A lone lysine stands out from the site this binder is modelled against, the only positive charge on a helical patch rich in alanines and leucines. The target is a putative quinol monooxygenase from Chloracidobacterium, and the binder is a helical miniprotein of 92 residues. Every structure and binding effect here is a computed prediction, presumably a sensible guess, and none has been measured.

Target sequence: MTPDGPVAIMVRLTARPGCEEKVLGAVSALIEPIRQHPHCLYYDFHVRADDPACFVSYEVWTSLENFRTHLASPFIAALQESARELLEYPLAYDILYSVKPARAGETVPFAEGTQLS

Starting binder: SSPVDKALIYLLKQFISALKELIENPSEEAEKKVEDGANLIEFETVPMSEELQEFGEKIKKEAKEYKDDKEKLEALIEEVKEMLKEFEEENQ

The predicted pose of the binder on its target:
């Protein structure tokens, strides 16, 4: 299913033993810059309550294509490459669509200049 | 140069700019930008030489320690400029 609208993304990062603080520092430093991206409608990162090595984002982008373009941008791609030394596994993410997709002509709450903190 | 090298160059330049802003217009926001820049540089240097790894750790510690000391922040800027110059010369 490929709806014509915003997409939710959950990114999962697992820091290698001893790398947790460096991963936390990097994800924390990126929150505000990524929230300023014109196609980012929502962005936050979390640490699992039961595992300080596991970090999980919840993100909303205007489209899957815009998320993929962001992820492939030179700066983000370079950070992903450097992360290989700090992460237990390759970066993983899930692509999620609302069970109630936007209808033609309907205003979607996240689609027009909505700023999510 | 590689995308990883270009990212570090970008981060070092942004960090110098953030340090200058902290000196000129001290604020919690300016301190946060400096802290964030240091965290990203430390992160980016992990897969690099031992010298760069030690540099990343050092500037993160110094940025935190010197945040209220203009003269030490100015010295930190010069330290980062020196590393940036050396890194650019090695990776042109």
């Amino acid at each position: 299913m490929t709806p014509d609208g915003p997409v939710a993304i959950m990114v999962r990062l697992t820091a290698r033993p001893g790398c947790e603080e460096k991963v936390l520092g990097a994800v924390s430093a990126l929150i505000e810059p990524i929230r300023q991206h014109p196609h980012c409608l929502y962005y936050d990162f979390h640490v699992r309550a039961d595992d300080p090595a596991c970090f999980v984002s919840y993100e909303v982008w205007t489209s899957l294509e815009n998320f993929r373009t962001h992820l492939a941008s030179p700066f983000i791609a370079a950070l992903q490459e450097s992360a290989r030394e700090l992460l237990e596994y390759p970066l993983a993410y899930d692509i999620l669509y609302s069970v109630k997709p936007a209808r033609a002509g309907e205003t979607v709450p996240f689609a027009e200049g909505t700023q999510l903190s | 140069s590689s995308p990883v090298d270009k990212a570090l160059i970008y981060l070092l330049k942004q960090f110098i700019s953030a340090l200058k802003e902290l000196i000129e217009n001290p604020s919690e926001e300016a301190e946060k930008k400096v802290e964030d820049g240091a965290n990203l540089i430390e992160f980016e240097t992990v897969p690099m030489s031992e010298e760069l790894q030690e540099f990343g750790e050092k500037i993160k510690k110094e940025a935190k320690e010197y945040k209220d000391d203009k003269e030490k922040l100015e010295a930190l800027i010069e330290e980062v400029k020196e590393m940036l110059k050396e890194f650019e010369e090695e990776n042109q």

That lysine is the target's K22, met by the binder's E42, V46 and E57. From binder helix 2, L40 and F43 rest on the target's alanines and leucines, while helix 1 covers target F75 and A78. Each step makes one or more swaps in the reference, the best design so far, and the swaps are kept only if they improve on it.

Step 1 is E42D, and computed binding goes down sharply. The binder's glutamate in helix 2 lies against target K22, whereas aspartate, with the same charge but one carbon less, finds no lasting partner. The binder also shifts, and its L40 loses target A26. Reach seems to matter in this setting.

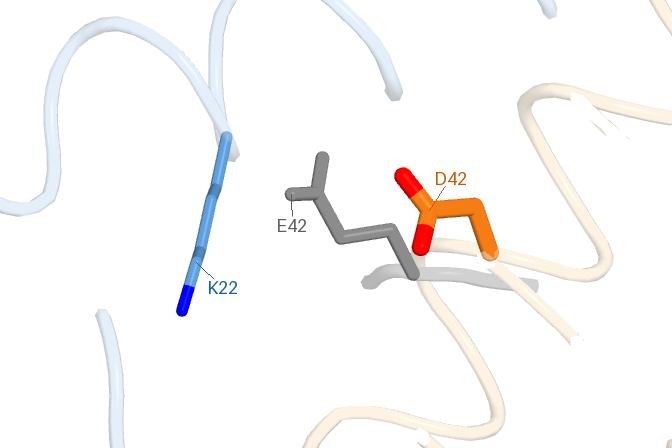
E42D beside target K22, with the old side chain in gray, the new one in orange and target residues in blue. Throughout, dashed lines are the polar contacts of just the one model drawn; the text goes by what most predictions agree on, which may be fewer bonds.

Step 2, F43Y/E44R/P47L, is far less likely to bind, by the model. In the reference, binder F43 nestles among target A26, L79, A83 and L86, E44 hydrogen-bonds to target S82, and the loop residue P47 touches target S82 and E85. The variant cannot be placed reliably. Burying a tyrosine hydroxyl may be costly, but the swaps cannot be judged separately.

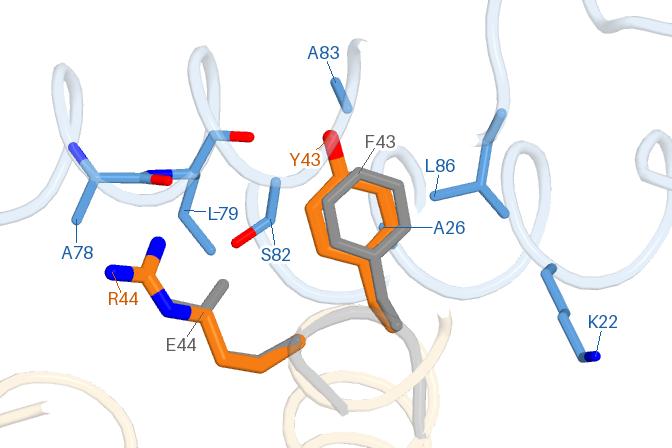
F43Y and E44R overlaid on the reference pose, near target A26, L79, S82 and L86.

In step 3, E42M/F43L/P47M underperforms badly in silico, with no dependable binding position. The swaps remove the charge beside target K22, the aromatic ring against target L79 and L86, and the rigid proline by target E85. Any of these losses could be responsible.

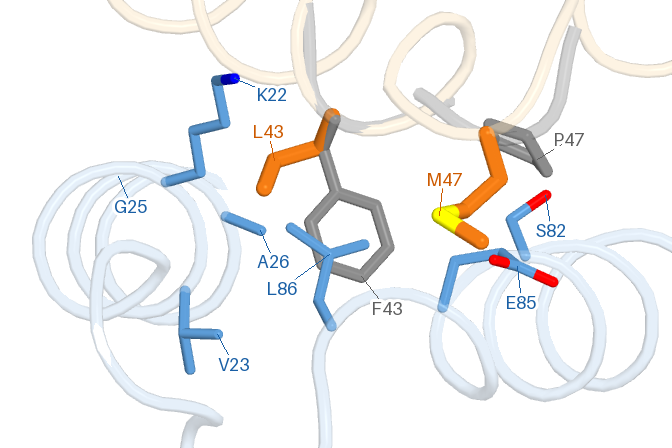
F43L and P47M on the reference pose, with target A26, S82, E85 and L86.

Step 4 tries P3I, which is expected to hurt a great deal. The proline, at the start of binder helix 1, only grazes target A78, yet with isoleucine there the model is unsure where the binder sits. So faint a contact does not explain the drop.

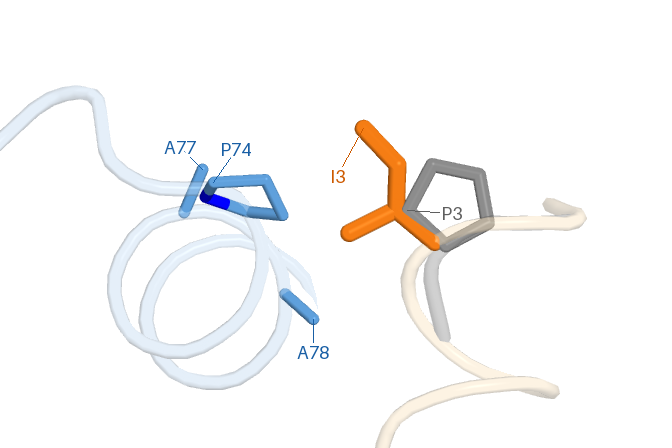
P3I superimposed on the reference pose, near target P74, A77 and A78.

With L40F/E42D/E57K in step 5, the design is predicted to bind much more weakly. Binder L40 normally fits against target A26, A29 and L30, and E57 reaches from helix 3 to form a salt bridge with target K22. No convincing complex emerges. Crowding by the ring, a shorter acid and a new positive charge facing the lysine are all plausible causes.

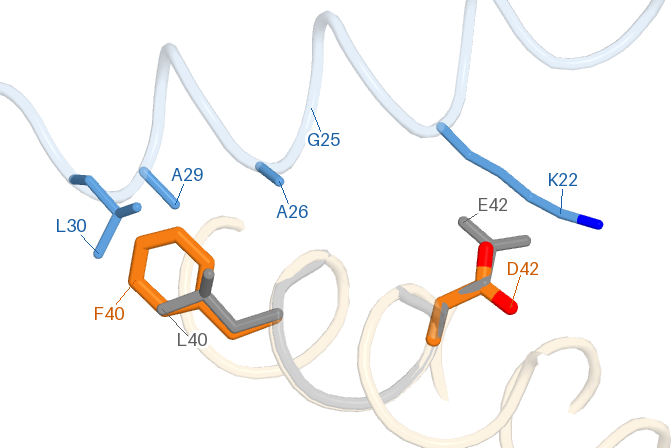
L40F and E42D on the reference pose, facing target K22, A26, A29 and L30.

Step 6 brings P3D/D36I/L40M, and computed binding falls steeply. An acid replaces the proline near target A78, while both binder residues resting on target A29 change shape, one also losing its charge. The resulting placement is too uncertain to show which change matters.

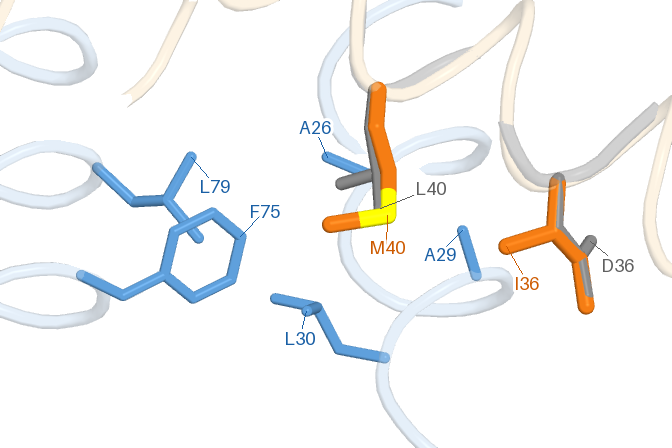
L40M and D36I overlaid on the reference pose, near target A26, A29 and L30.

D36Y, step 7, makes binding much less likely, by the model. The short aspartate on binder helix 2 sits against target A29, and the tyrosine version has no trustworthy fit. Alanine lets a neighbouring helix come close, so there may be little room for a large ring.

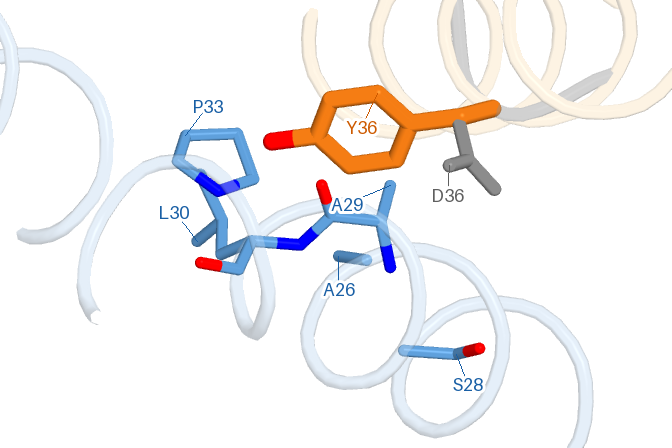
D36Y on the reference pose, beside target S28, A29 and P33.

Step 8, E42G, strongly underperforms in silico and leaves the binder's position in doubt. Glycine deletes the side chain that lay along target K22, and it also tends to loosen helices. Either effect could matter right next to binder F43.

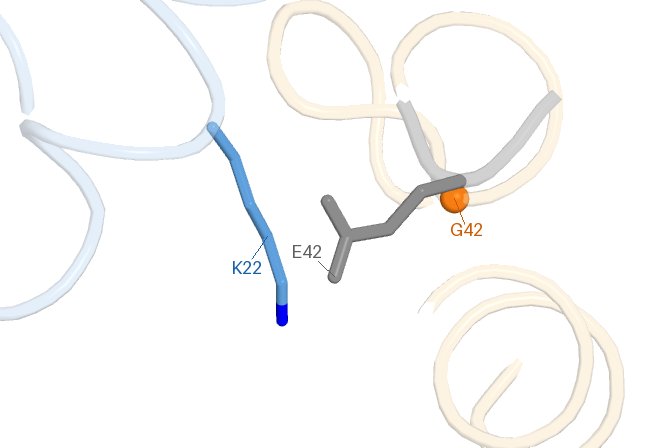
E42G superimposed on the reference pose, with target K22.

In step 9, E44W is expected to hurt considerably. The binder gives up the glutamate that hydrogen-bonds to target S82, and no reliable arrangement takes its place. Tryptophan may simply be too bulky to lie against this target helix.

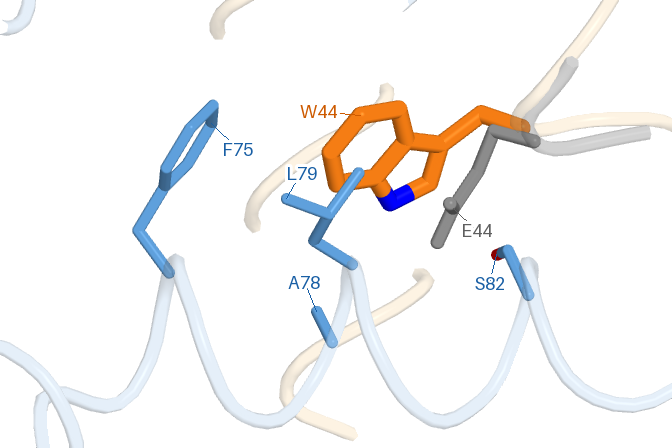
E44W near target F75, A78, L79 and S82.

Step 10 combines E42D/E44I/V46A, and computed binding goes up, making this the new reference. Binder D42 both rests against target K22 and forms a salt bridge with it. I44 has no polar side chain, but holds target S82 through a backbone hydrogen bond. The smaller A46 still touches target K22 and L86, and binder F43 now reaches target V23 as well.

E42D was very costly on its own, so its effect evidently depends on its neighbours. Perhaps the trimmed side chains let helix 2 settle where aspartate can reach the lysine, though no single swap can take the credit.

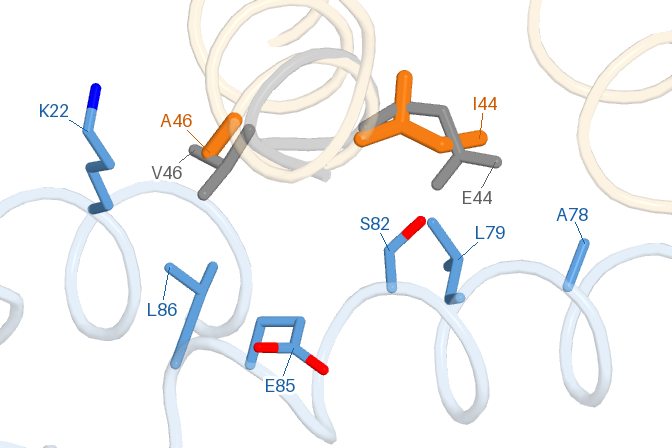
V46A and E44I with target K22, L79, S82 and L86.

Step 11, D36T/F43Y/E57W, is predicted to bind far more weakly than this new reference. It alters the residue on target A29, adds a hydroxyl to the ring lying among target V23, L79 and L86, and removes helix 3's acid from beside target K22. The model finds no firm placement, and the blame could be shared.

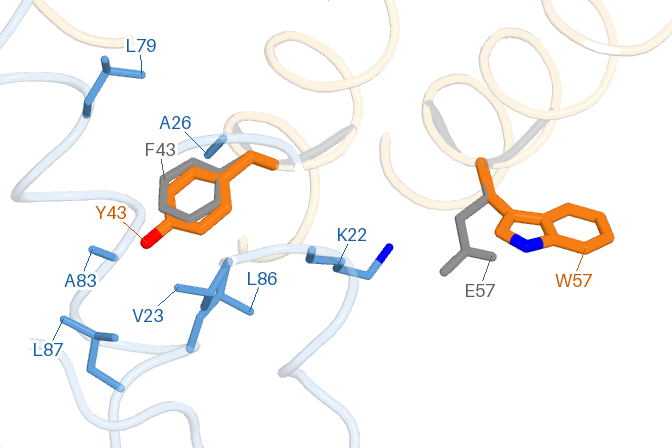
F43Y and E57W on the reference pose, near target K22, V23, L79 and L86.

For N39Q in step 12, computed binding drops a long way. The glutamine still touches target G25, as the asparagine did, but binder D42 no longer lies snugly on target K22, and binder K60 comes close to that same positive charge. The extra carbon may nudge the helices into a poorer arrangement around the lysine.

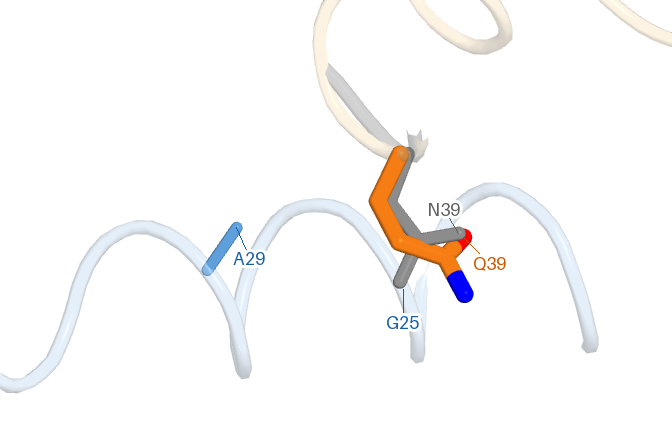
N39Q opposite target G25 and A29.

Step 13, P47A, leaves computed binding about level and is not kept. Alanine in the binder's loop retains target S82 but lets go of E85. Meanwhile binder F43 picks up target S82, and binder A46 loses target K22. These changes may roughly cancel, suggesting that the proline ring is dispensable.

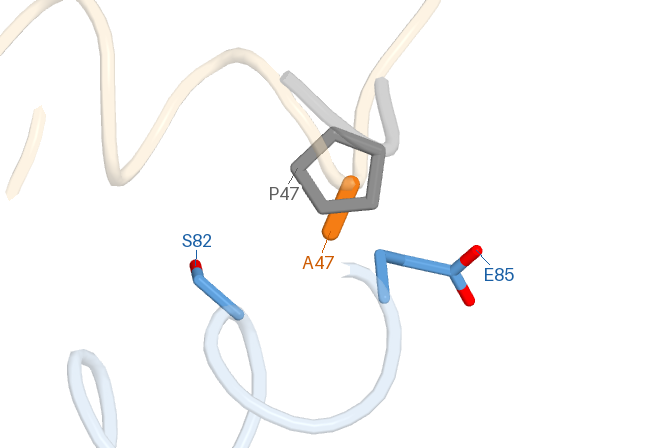
P47A next to target S82 and E85.

V4F/K32P/E57K, step 14, underperforms by a wide margin in silico. Binder F4 keeps valine's contact with target E81 but loses A78, P32 gives up a glancing touch on target S28, and K57 cannot make the salt bridge to target K22. Binder D42 and A46 also stop pressing on that lysine, and F43 slips off target V23. The charge reversal and a proline inside helix 2 are both reasonable suspects, but neither is tested alone.

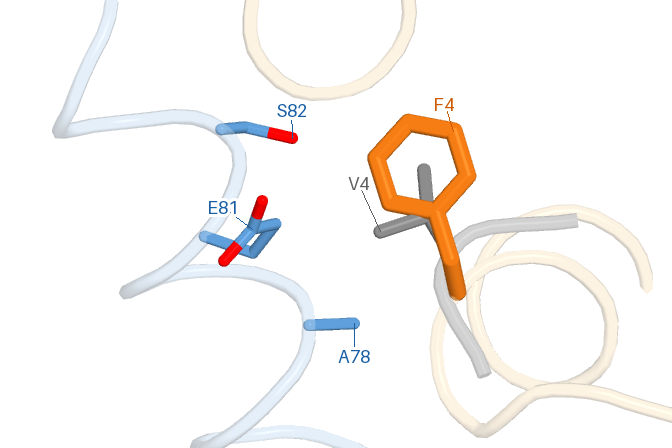
V4F with target A78, E81 and S82.

Step 15 is N39F, which the model rates far less likely to bind. The asparagine sits over target G25, and the phenylalanine variant has no clear docking position. Together with N39Q, this suggests that the close approach allowed by a glycine leaves space for only a compact side chain.

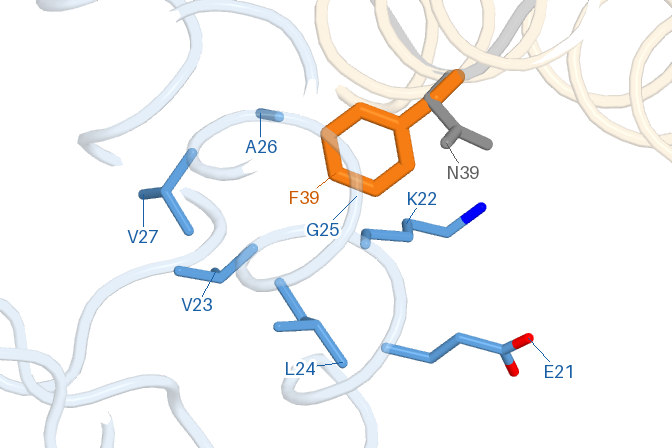
N39F overlaid on the reference pose, near target K22, G25 and A26.

In step 16, L11M/F43Y/I44Q sends computed binding far down, without a credible complex. The swaps change the leucine on target F75 and add polarity to both the central ring and its neighbour by target S82. Every variant carrying F43Y has fared poorly, though always with other swaps present.

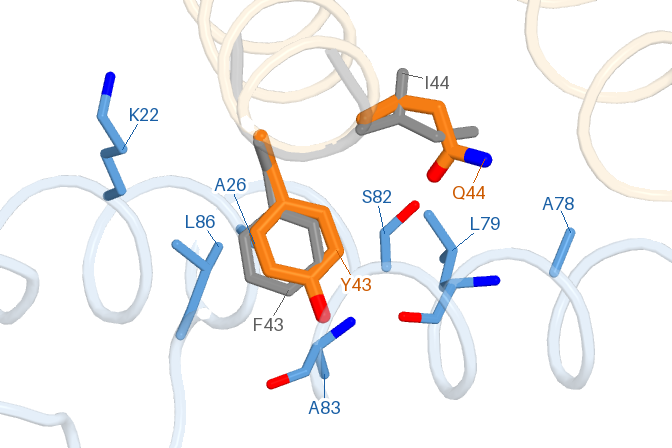
F43Y and I44Q on the reference pose, with target A26, L79, S82 and L86.

Step 17, L11E/N39Q/L40R, is expected to hurt severely, and the binder cannot be positioned with any certainty. Charged residues replace the leucines that cover target F75 and target A26, A29 and L30. Those nonpolar surfaces probably offer a charge little in return for shedding water, and N39Q was already damaging alone.

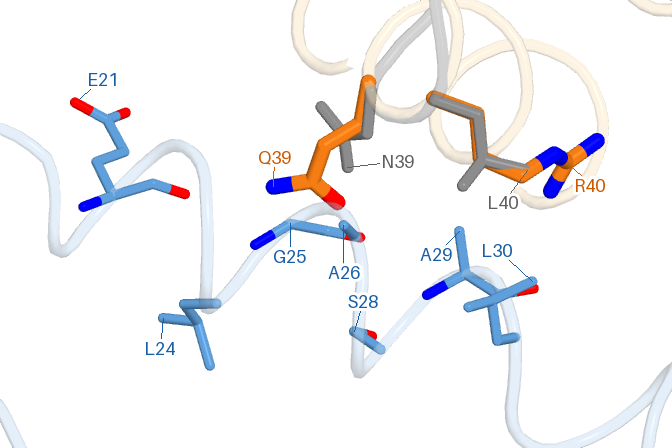
L40R and N39Q on the reference pose, facing target G25, A26, A29 and L30.

Step 18 returns to P3I, which now outperforms the reference in silico and replaces it. Where proline only brushed target A78, isoleucine lies against both P74 and A78, plausibly extending the nonpolar contact along binder helix 1. The same swap did badly in step 4. Only the helix 2 swaps separate the two backgrounds, although the contacts do not reveal how they reverse the result.

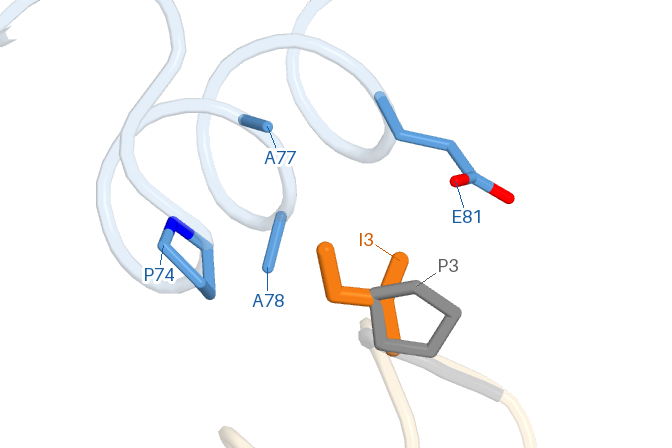
P3I beside target P74, A77, A78 and E81.

Step 19, K6E, makes no appreciable difference to predicted binding and is set aside. Neither lysine nor glutamate at this spot on binder helix 1 holds a lasting contact with the target, which probably explains why the charge can flip.

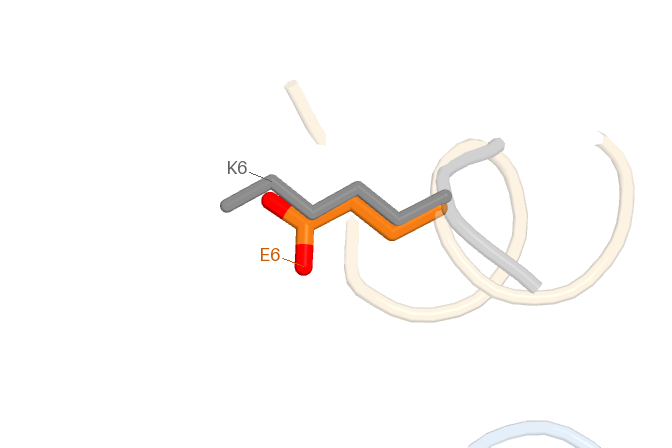
K6E, with no target residue near enough to draw.

The best design overall is the one from step 18. It carries P3I/E42D/E44I/V46A, has a confidently modelled interface, and is predicted to bind more tightly than the start.

Final binder: SSIVDKALIYLLKQFISALKELIENPSEEAEKKVEDGANLIDFITAPMSEELQEFGEKIKKEAKEYKDDKEKLEALIEEVKEMLKEFEEENQ

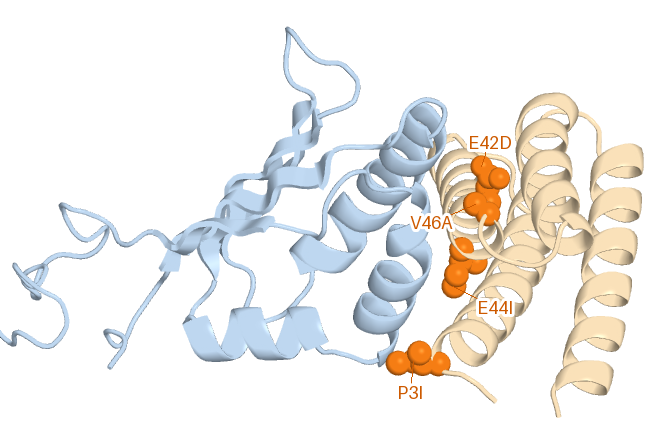
The whole final complex, with the target in pale blue, the binder in pale orange and side chains that differ from the start as orange spheres.

For this target, the predictions favor a nonpolar centre on binder helix 2. F43 lies among target V23, A26, L79, S82, A83 and L86, and L40 covers target A26, A29 and L30. Every replacement at those binder positions fared badly, though none was tried alone. Helix 1 adds aliphatic side chains, with I3 and V4 around target A78, and A7 and L11 on target F75.

Target K22 appears best served by acids at binder positions 42 and 57. Aspartate at 42 is favored in the company of I44 and A46, and isoleucine at 3 helps only with that trio in place, so these choices are best carried as a set. Binder position 47 tolerates alanine, and position 6 accepts either charge.

The predictions argue against larger side chains at binder positions 36 and 39, opposite the target's small A29 and G25, and against glycine at 42 or tryptophan at 44. More tentatively, they discourage polar or charged groups in the nonpolar centre, and positive charge near the target's lysine.